# Nanobody design against a Streptomyces DUF5666 domain

This site on a DUF5666 domain-containing protein from Streptomyces sp. t39 posed a problem of mixed chemistry. Its strands and C-terminal tail offered nonpolar side chains to bury, but several arginines and a glutamate lay among them, and covering a charge without pairing it is costly. All structures and binding effects described here were predicted by computation; none was measured in a laboratory.

Target sequence: MAVVHLGHHQAPAVGTTIDRVHAGATVSATVTLRSIRPTHSGRAAGVVTALAGGKSTIVTFSADAYRRHARILTPGTRLIVRGQVTDIDRQRVLDVRAAVEVTV

Starting nanobody: QVQLQESGGGLVQPGGSLRLSCAASGSTFSLDFEGWYRQAPGKQRELVAAIFDDGDPMYADSVKGRFTISRDNAKNTVYLQMNSLKPEDTAVYYCTASTESGRTRYWGQGTQVTVSS

Co-folded model of the target and the binder:
């Protein structure tokens, strides 16, 4: 979890929103995907920013969620994401279960 | 393989309501995403609402609280209930569905919604 440990909350609008949301809650947000990379066992992690606020937050994907959405997970893409807020190593993250492109 | 047929569009006054329907036929067992996009003249086609096979809906910010997407699995039909309509909602509304984790995307022909005094 080095990215999460070294991650900064300097500008996460999603992070600000999810910092006010209890862990375990399901939320939706309109975001821009800034980065995405495979991690292990088919899973992935990335960074998103909210369109309005510009703040960054860390997103995670299970292997199944990453496989289901891989075609739309291109940096720069505007998405609506839905997932569960979780804490990993004292870092609040969004574990994304579903994503859809805002424009096509 | 999959055919989508929209219905329910029309002319409505601001503040009014419409219900759009999208009937799917063909090899619908493999659908894992269905939704509504809309396109106003001169603009890109944009998301309105979506539903995945687990049933959780997702909405564009501009329609949250006014629009509701739902699915009737027995009829292979997705609905969009549009309440409190505004002139800004005027667009052609397209039903879409995907299979194989988005590898194949299907589109309906579109239905016009016009919100005007």
């Amino acid at each position: 979890m080095a990215v999460v440990h070294l991650g900064h909350h300097q500008a996460p609008a999603v992070g600000t929103t999810i910092d006010r949301v209890h862990a375990g809650a399901t939320v939706s947000a309109t975001v821009t995907l800034r980065s995405i990379r495979p991690t292990h066992s088919g899973r992935a992690a990335g960074v998103v920013t909210a369109l309005a606020g510009g703040k960054s937050t860390i997103v995670t994907f299970s292997a199944d969620a990453y496989r289901r959405h891989a075609r739309i997970l291109t940096p720069g893409t505007r998405l609506i994401v839905r997932g569960q807020v979780t804490d990993i190593d004292r870092q609040r993250v969004l574990d994304v279960r579903a994503a859809v492109e805002v424009t096509v | 393989q999959v055919q989508l047929q929209e219905s329910g569009g029309g002319l409505v006054q601001p503040g009014g309501s419409l219900r759009l329907s999208c009937a799917a036929s063909g090899s619908t067992f493999s659908l894992d995403f269905e939704g509504w996009y809309r396109q106003a003249p001169g603009k890109q086609r944009e998301l309105v609402a979506a539903i995945f096979d687990d049933g959780d809906p997702m909405y564009a910010d501009s329609v949250k609280g006014r629009f509701t997407i739902s699915r009737d699995n027995a009829k292979n039909t997705v609905y969009l209930q549009m309440n409190s309509l505004k002139p800004e909602d005027t667009a052609v509304y397209y039903c879409t569905a995907s299979t194989e984790s988005g590898r194949t995307r299907y589109w309906g022909q579109g239905t016009q919604v016009t919100v005007s005094s």

Residues are numbered sequentially along each chain, without an antibody numbering scheme. At the start, the nanobody's framework held the target's tail, CDR2 lay over the strands, and CDR3 reached a helix. Each variant was compared with the parent sequence, the best design up to that point. All mutations were in the nanobody.

## F52W/D56Y/P57T/S98K

F52W/D56Y/P57T/S98K was predicted to boost binding and became the parent sequence. In a shifted pose, the larger ring at CDR2 position 52 left target H69, kept target A98 and A99, and added target I80, R82 and V100. Position 56 traded a salt bridge with target R82 for packing on it and on target H8 and S28. T57 made no steady contact, and K98 in CDR3 sat near the like charge of target R68. Broader aromatic packing may have outweighed that repulsion.

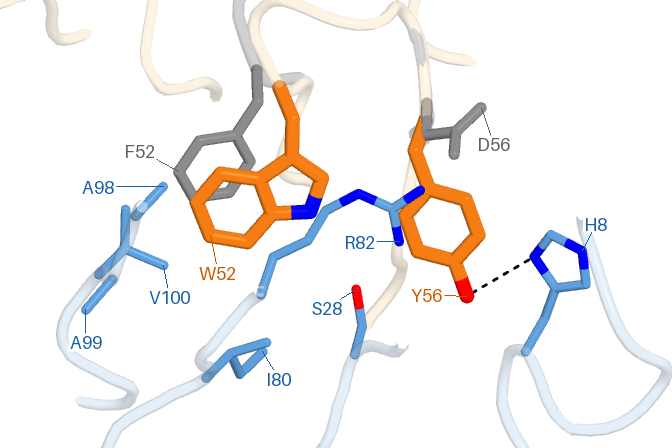
F52W and D56Y near target H8, S28, I80, R82 and V100, with the old binder overlaid on the new pose (old side chains gray, new orange, target residues blue). These views use one predicted model apiece and draw its polar contacts as dashes; the text counts only contacts that most of the models share.

## Y56S/E100T

With Y56S/E100T, predicted affinity rose, and both mutations were carried forward. S56 replaced the tyrosine's packing with a hydrogen bond to target R82, while nanobody M58 gained contact with target A29. In CDR3, T100 only grazed target R68, to which E100 had made a backbone hydrogen bond. These exchanges did not clearly explain the gain.

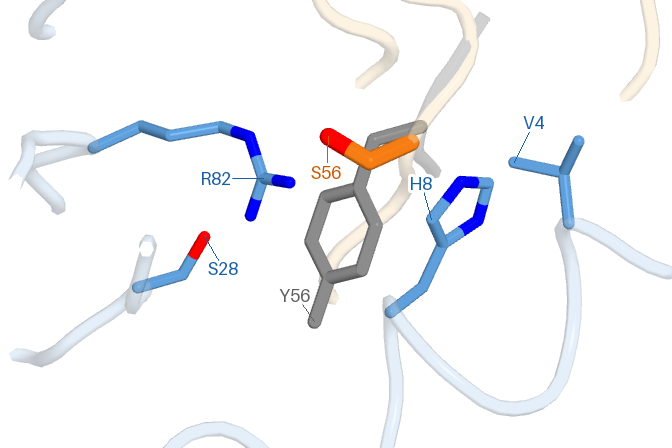
Y56S beside target H8, S28 and R82.

## W52D/G55N/S56W/T100Y

W52D/G55N/S56W/T100Y was expected to reduce affinity. D52 barely reached target A98, giving up the tryptophan's broad packing and its hydrogen bond to target S28. The pose shifted, and nanobody D54 lost its salt bridge with target R82. N55 found no steady partner. W56 packed on target T26, R82 and R97, and Y100 on target R68, but the new rings apparently could not replace the one lost.

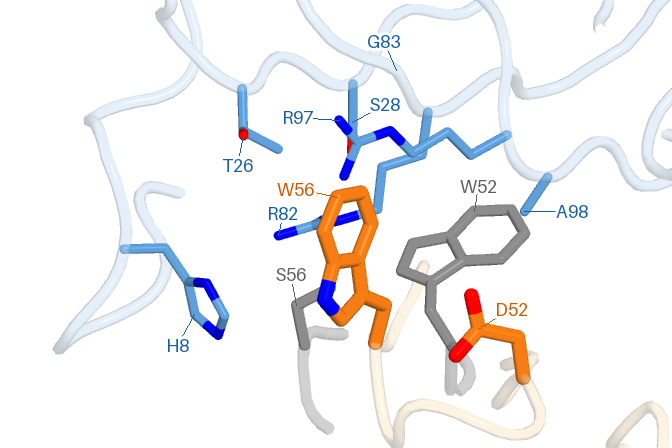
W52D and S56W near target T26, S28, R82, R97 and A98.

## W52F/S56Y

W52F/S56Y left predicted binding essentially unchanged, so the parent sequence stayed. In a shifted pose, F52 still covered target I80, R82, A98 and V100, though it lost target A99 and the hydrogen bond to target S28. Y56 exchanged serine's hydrogen bond to target R82 for one to target H5, and packed on target H5, S28 and R82. Gains and losses seemed to cancel.

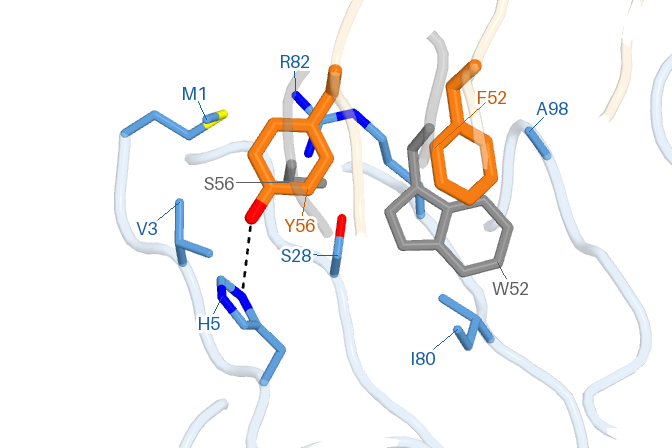
W52F and S56Y near target H5, S28, I80 and R82.

## D54M/R103L/R105T

D54M/R103L/R105T was predicted to diminish binding sharply. Two salt bridges disappeared: nanobody D54 in CDR2 had paired with target R82, and nanobody R105 in CDR3 with target E101. Neither neutral replacement made steady contact, and the pose shifted. Position 103 only brushed target R71 before and after, so the lost charge pairs were the likelier cause.

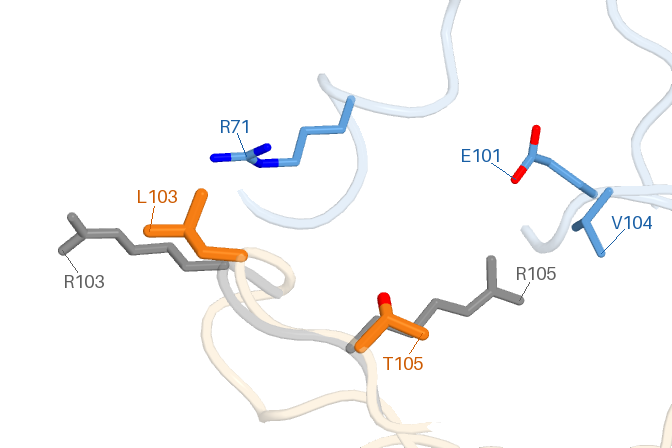
R105T and R103L near target R71, E101 and V104.

## G55M/M58T/R105H

For G55M/M58T/R105H, predicted affinity fell steeply. H105 packed on target V100 but lacked the salt bridge to target E101, as might be expected of a shorter, mostly neutral side chain. T58 kept target I80 while losing target S28 and A29, and M55 made no steady contact. As the pose shifted, nanobody W52 also left target A98 and A99.

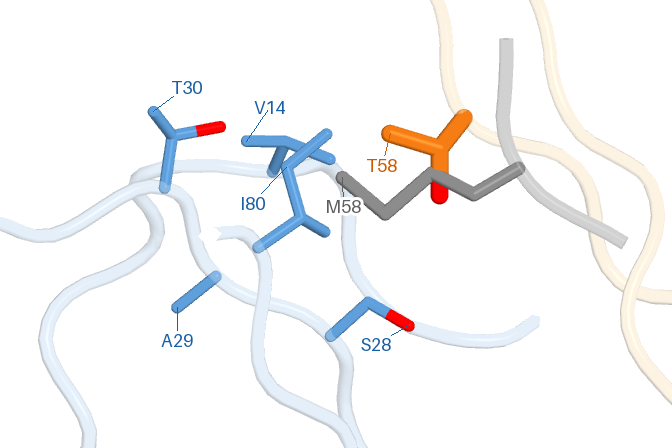
M58T beside target S28, A29 and I80.

## D54E/G55R/T57E/S101I

D54E/G55R/T57E/S101I was expected to reduce affinity greatly. It gave no reliable pose, so its contacts could not be read. Of the replaced residues, only D54 had a firm partner, target R82; S101 had skimmed target R67 and R68. Crowding new charges into CDR2 may have disturbed the loop.

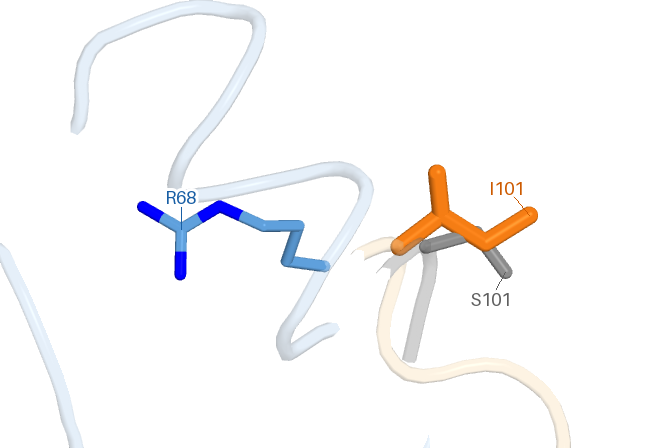
S101I near target R68, with the variant laid onto the earlier design's pose.

## W52F/S56Y/M58H

Predicted binding improved with W52F/S56Y/M58H, which became the parent sequence. Since W52F/S56Y alone had been neutral, the gain pointed to M58H in this setting. F52 again covered target I80, R82, A98 and V100. Y56 packed on target H5, S28 and R82, this time hydrogen-bonding to target S28, and nanobody Y37 gained packing on target E101.

H58 itself touched only target I80, where methionine had also reached target S28 and A29. Its benefit may therefore have been indirect, perhaps leaving target S28 accessible to the tyrosine.

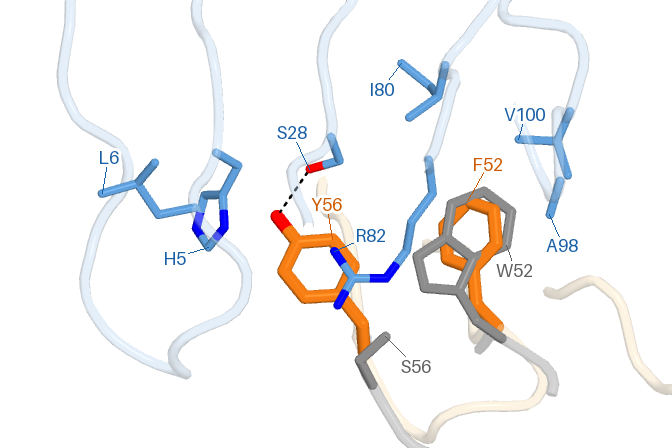
W52F and S56Y near target H5, S28, I80, R82 and V100.

## A50S/F52Y/T100S

A50S/F52Y/T100S was predicted to diminish binding. Y52 kept target R82 and A98 but lost target I80 and V100, and nanobody Y56 lost its hydrogen bond to target S28. Positions 50 and 100 remained marginal, near target V100 and R68 respectively. The added hydroxyl at 52 may have suited the nonpolar patch poorly.

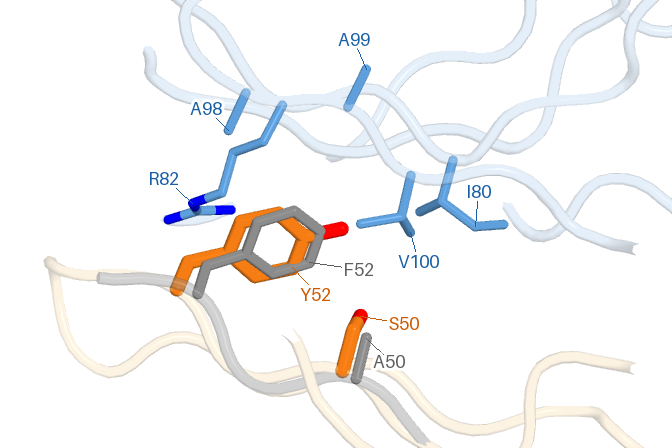
F52Y and A50S near target I80, R82, A98 and V100.

## D54E/Y56R/H58A/R105Q

With D54E/Y56R/H58A/R105Q, predicted affinity dropped far below that of the parent sequence. E54 preserved the salt bridge to target R82, but R56 put a positive charge beside that arginine and packed on target L6 and T26 in a shifted pose. A58 no longer reached target I80, and Q105 lost the pairing with target E101. Keeping an acid at 54 was apparently not enough.

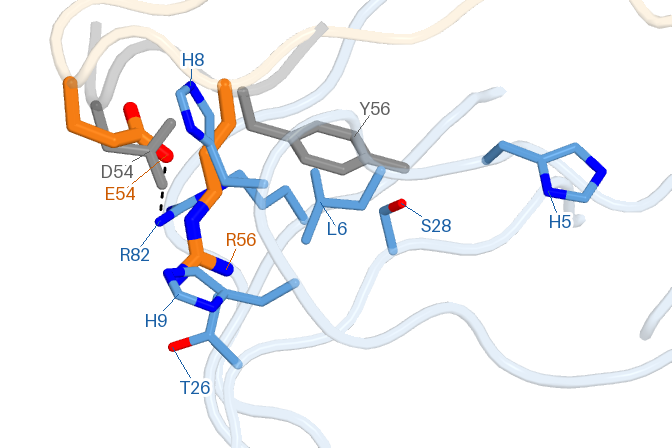
Y56R and D54E near target L6, T26, S28 and R82.

## S101Y/R105Y

S101Y/R105Y was expected to reduce affinity severely. Y101 made no steady contact. Y105 hydrogen-bonded to the side chain and backbone of target E101, packed on target V104, and removed a like charge near target R71. Even so, these neutral contacts seemed a poor substitute for arginine's salt bridge, and nanobody Y37 lost its packing on target E101.

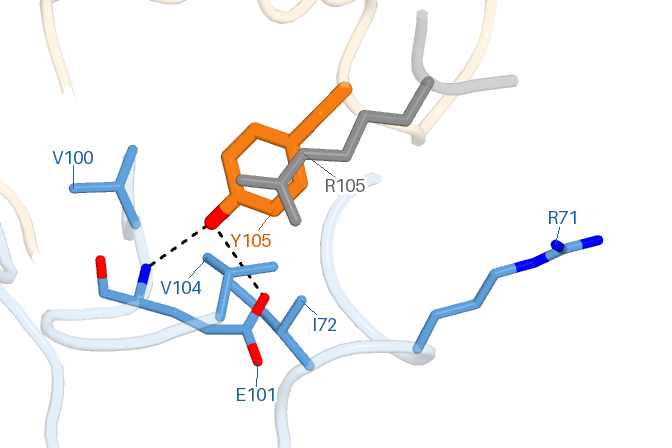
R105Y beside target R71, E101 and V104.

## F52L/S101F/R105H

Predicted binding was much reduced by F52L/S101F/R105H. The nanobody adopted a different pose, in which L52 kept only target I80, F101 packed on target A98, and H105 had no steady partner. Leucine lacks a flat face to lay against target R82, but the simultaneous loss of the salt bridge at 105 left the cause uncertain.

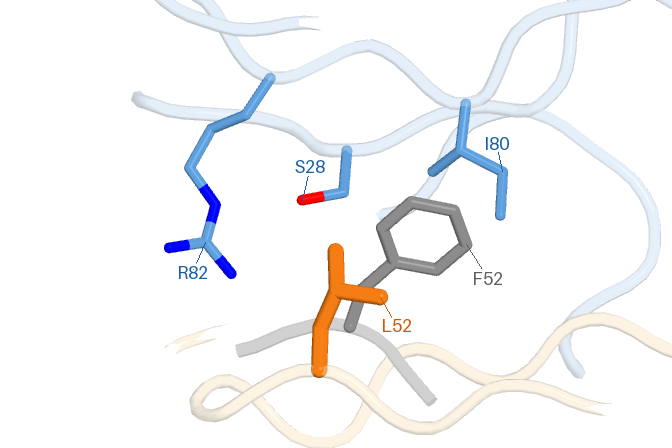
F52L near target S28, I80 and R82, with the old binder overlaid on the new pose.

## F52D/D54Q

F52D/D54Q was predicted to diminish binding greatly, and no pose could be assigned with confidence. It removed both the ring that had covered target I80, R82, A98 and V100 and the acid that had paired with target R82. Moving the negative charge to position 52 apparently did not compensate, perhaps because that position faced mostly nonpolar groups.

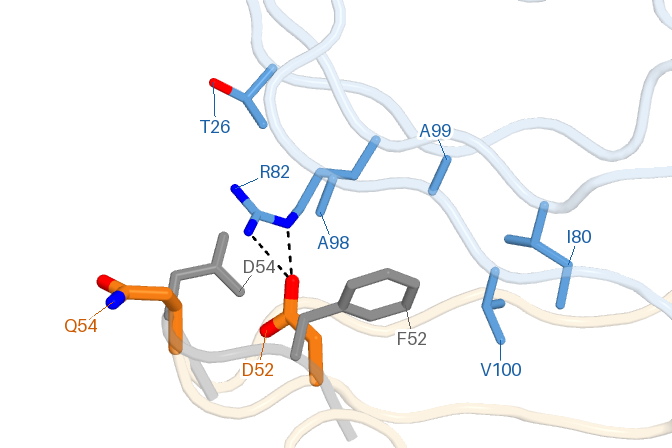
F52D and D54Q near target I80, R82, A98 and V100.

## Y56R/T100L/S101D/R105H

Predicted affinity fell sharply for Y56R/T100L/S101D/R105H. In a shifted pose, R56 lay on target H9 and T26, away from the tyrosine's partners, and H105 lost the link to target E101. Either loss could have contributed. L100 made a backbone hydrogen bond to target R68, but D101 only grazed target R67 and R68 despite its complementary charge.

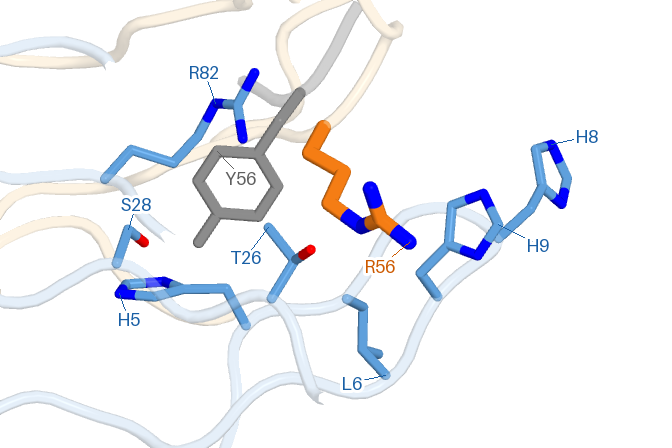
Y56R near target H9, T26, S28 and R82.

## A50Y/D54Q

A50Y/D54Q was expected to reduce affinity by a wide margin. Where alanine had just touched target V100, Y50 packed on target I80, V100 and V102, but the nanobody sat in a different pose. Neutral Q54 lost contact with target R82. The bulky ring may have forced the move, or the missing salt bridge may have allowed it.

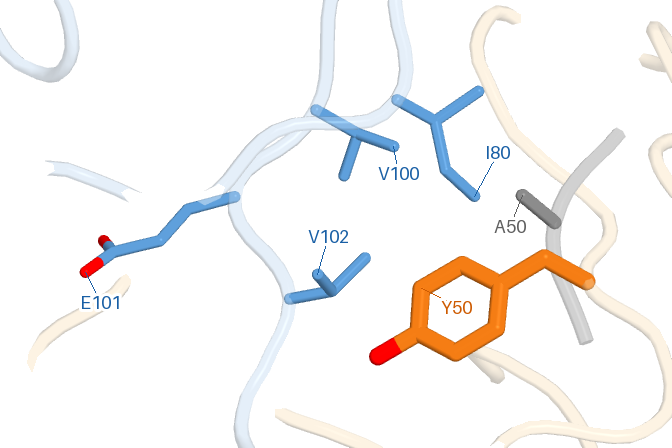
A50Y beside target I80, V100 and V102.

## E34S/S101Y

Under E34S/S101Y, predicted binding was reduced. Both positions, 34 in CDR1 and 101 in CDR3, went from slight contact to no steady contact. New salt bridges formed elsewhere, but nanobody F52 lost target V100 and nanobody Y37 lost its packing on target E101. The decline was milder than with S101Y/R105Y, consistent with a role for R105.

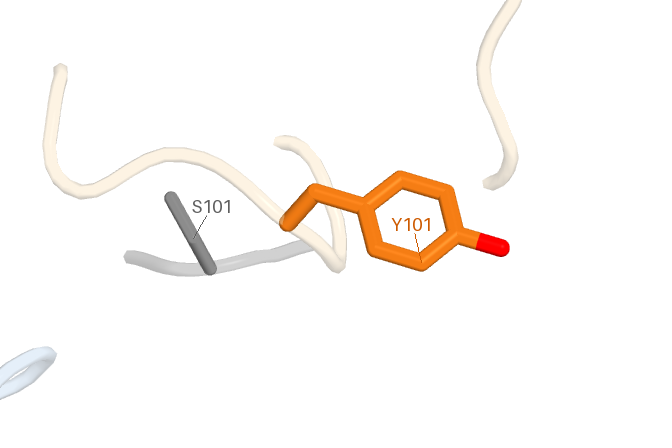
S101Y, with the old binder overlaid on the new pose and no target residue close enough to draw.

## E34M/Y56S

E34M/Y56S was predicted to diminish binding substantially. M34 made no steady contact, and S56 gave up the tyrosine's contacts and scarcely reached target R82. The pose shifted, and nanobody F52 lost target V100. Serine at 56 had hydrogen-bonded to target R82 in the earlier W52/M58 background, so its value may have depended on its neighbors, although E34M could also have caused the loss.

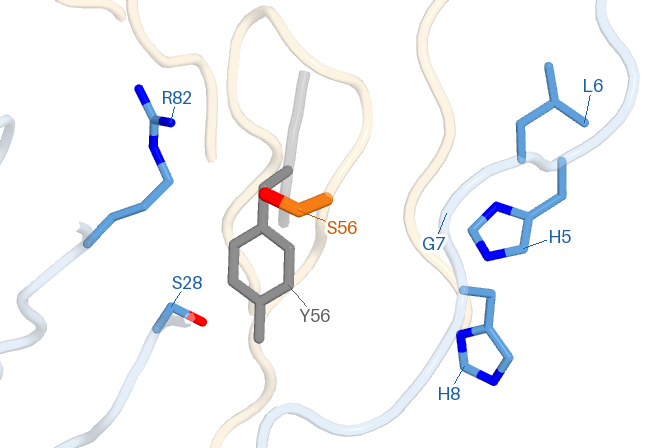
Y56S near target H5, S28 and R82.

## F52Y/H58R/T100S/S101D

For F52Y/H58R/T100S/S101D, predicted affinity fell heavily, and the pose was too uncertain to interpret. F52 and H58 had both packed on target I80, whereas positions 100 and 101 had only skimmed the target's helix. A hydroxyl and a positive charge beside that isoleucine may have been unfavorable.

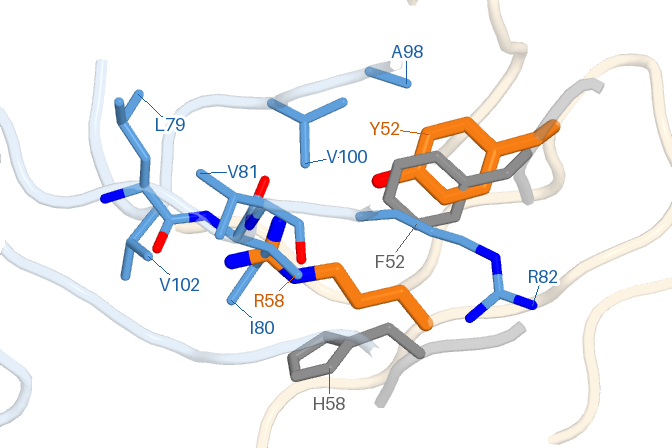
F52Y and H58R near target I80, R82 and V100, with the variant laid onto the earlier design's pose.

## The final design

The best design overall came from W52F/S56Y/M58H. It differed from the start by D56Y/P57T/M58H/S98K/E100T, had a confidently modelled interface, and was predicted to bind far better than the starting nanobody.

Final nanobody: QVQLQESGGGLVQPGGSLRLSCAASGSTFSLDFEGWYRQAPGKQRELVAAIFDDGYTHYADSVKGRFTISRDNAKNTVYLQMNSLKPEDTAVYYCTAKTTSGRTRYWGQGTQVTVSS

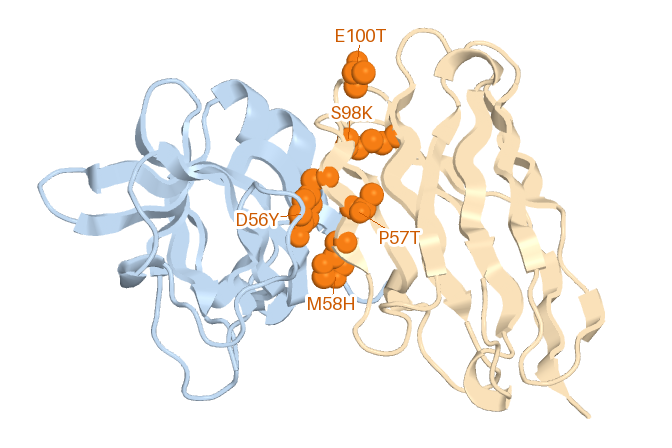
The final complex, with the target pale blue, the nanobody pale orange, and side chains that differ from the start as orange spheres.

## What the predictions favored

The predictions favored phenylalanine or tryptophan at nanobody position 52, over target I80, R82, A98 and V100. Next to F52, they favored Y56 against target H5, S28 and R82, together with H58 on target I80.

They also favored two charge pairs: nanobody D54 with target R82, and nanobody R105 with target E101. Every variant that replaced either residue had much lower predicted affinity, though neither was mutated alone.

Nanobody framework residues Y37, Q44, R45, L47 and W107 held the target's end, from E101 to V104, through packing and backbone hydrogen bonds. They were never varied, so their side-chain preferences remained untested.

Choices to avoid, all seen only in combinations, were aspartate, leucine or tyrosine at nanobody position 52, arginine at 56 or 58, and bulk at 50 or 101. Added contacts elsewhere did not rescue variants that gave up the ring at 52 or either charged residue.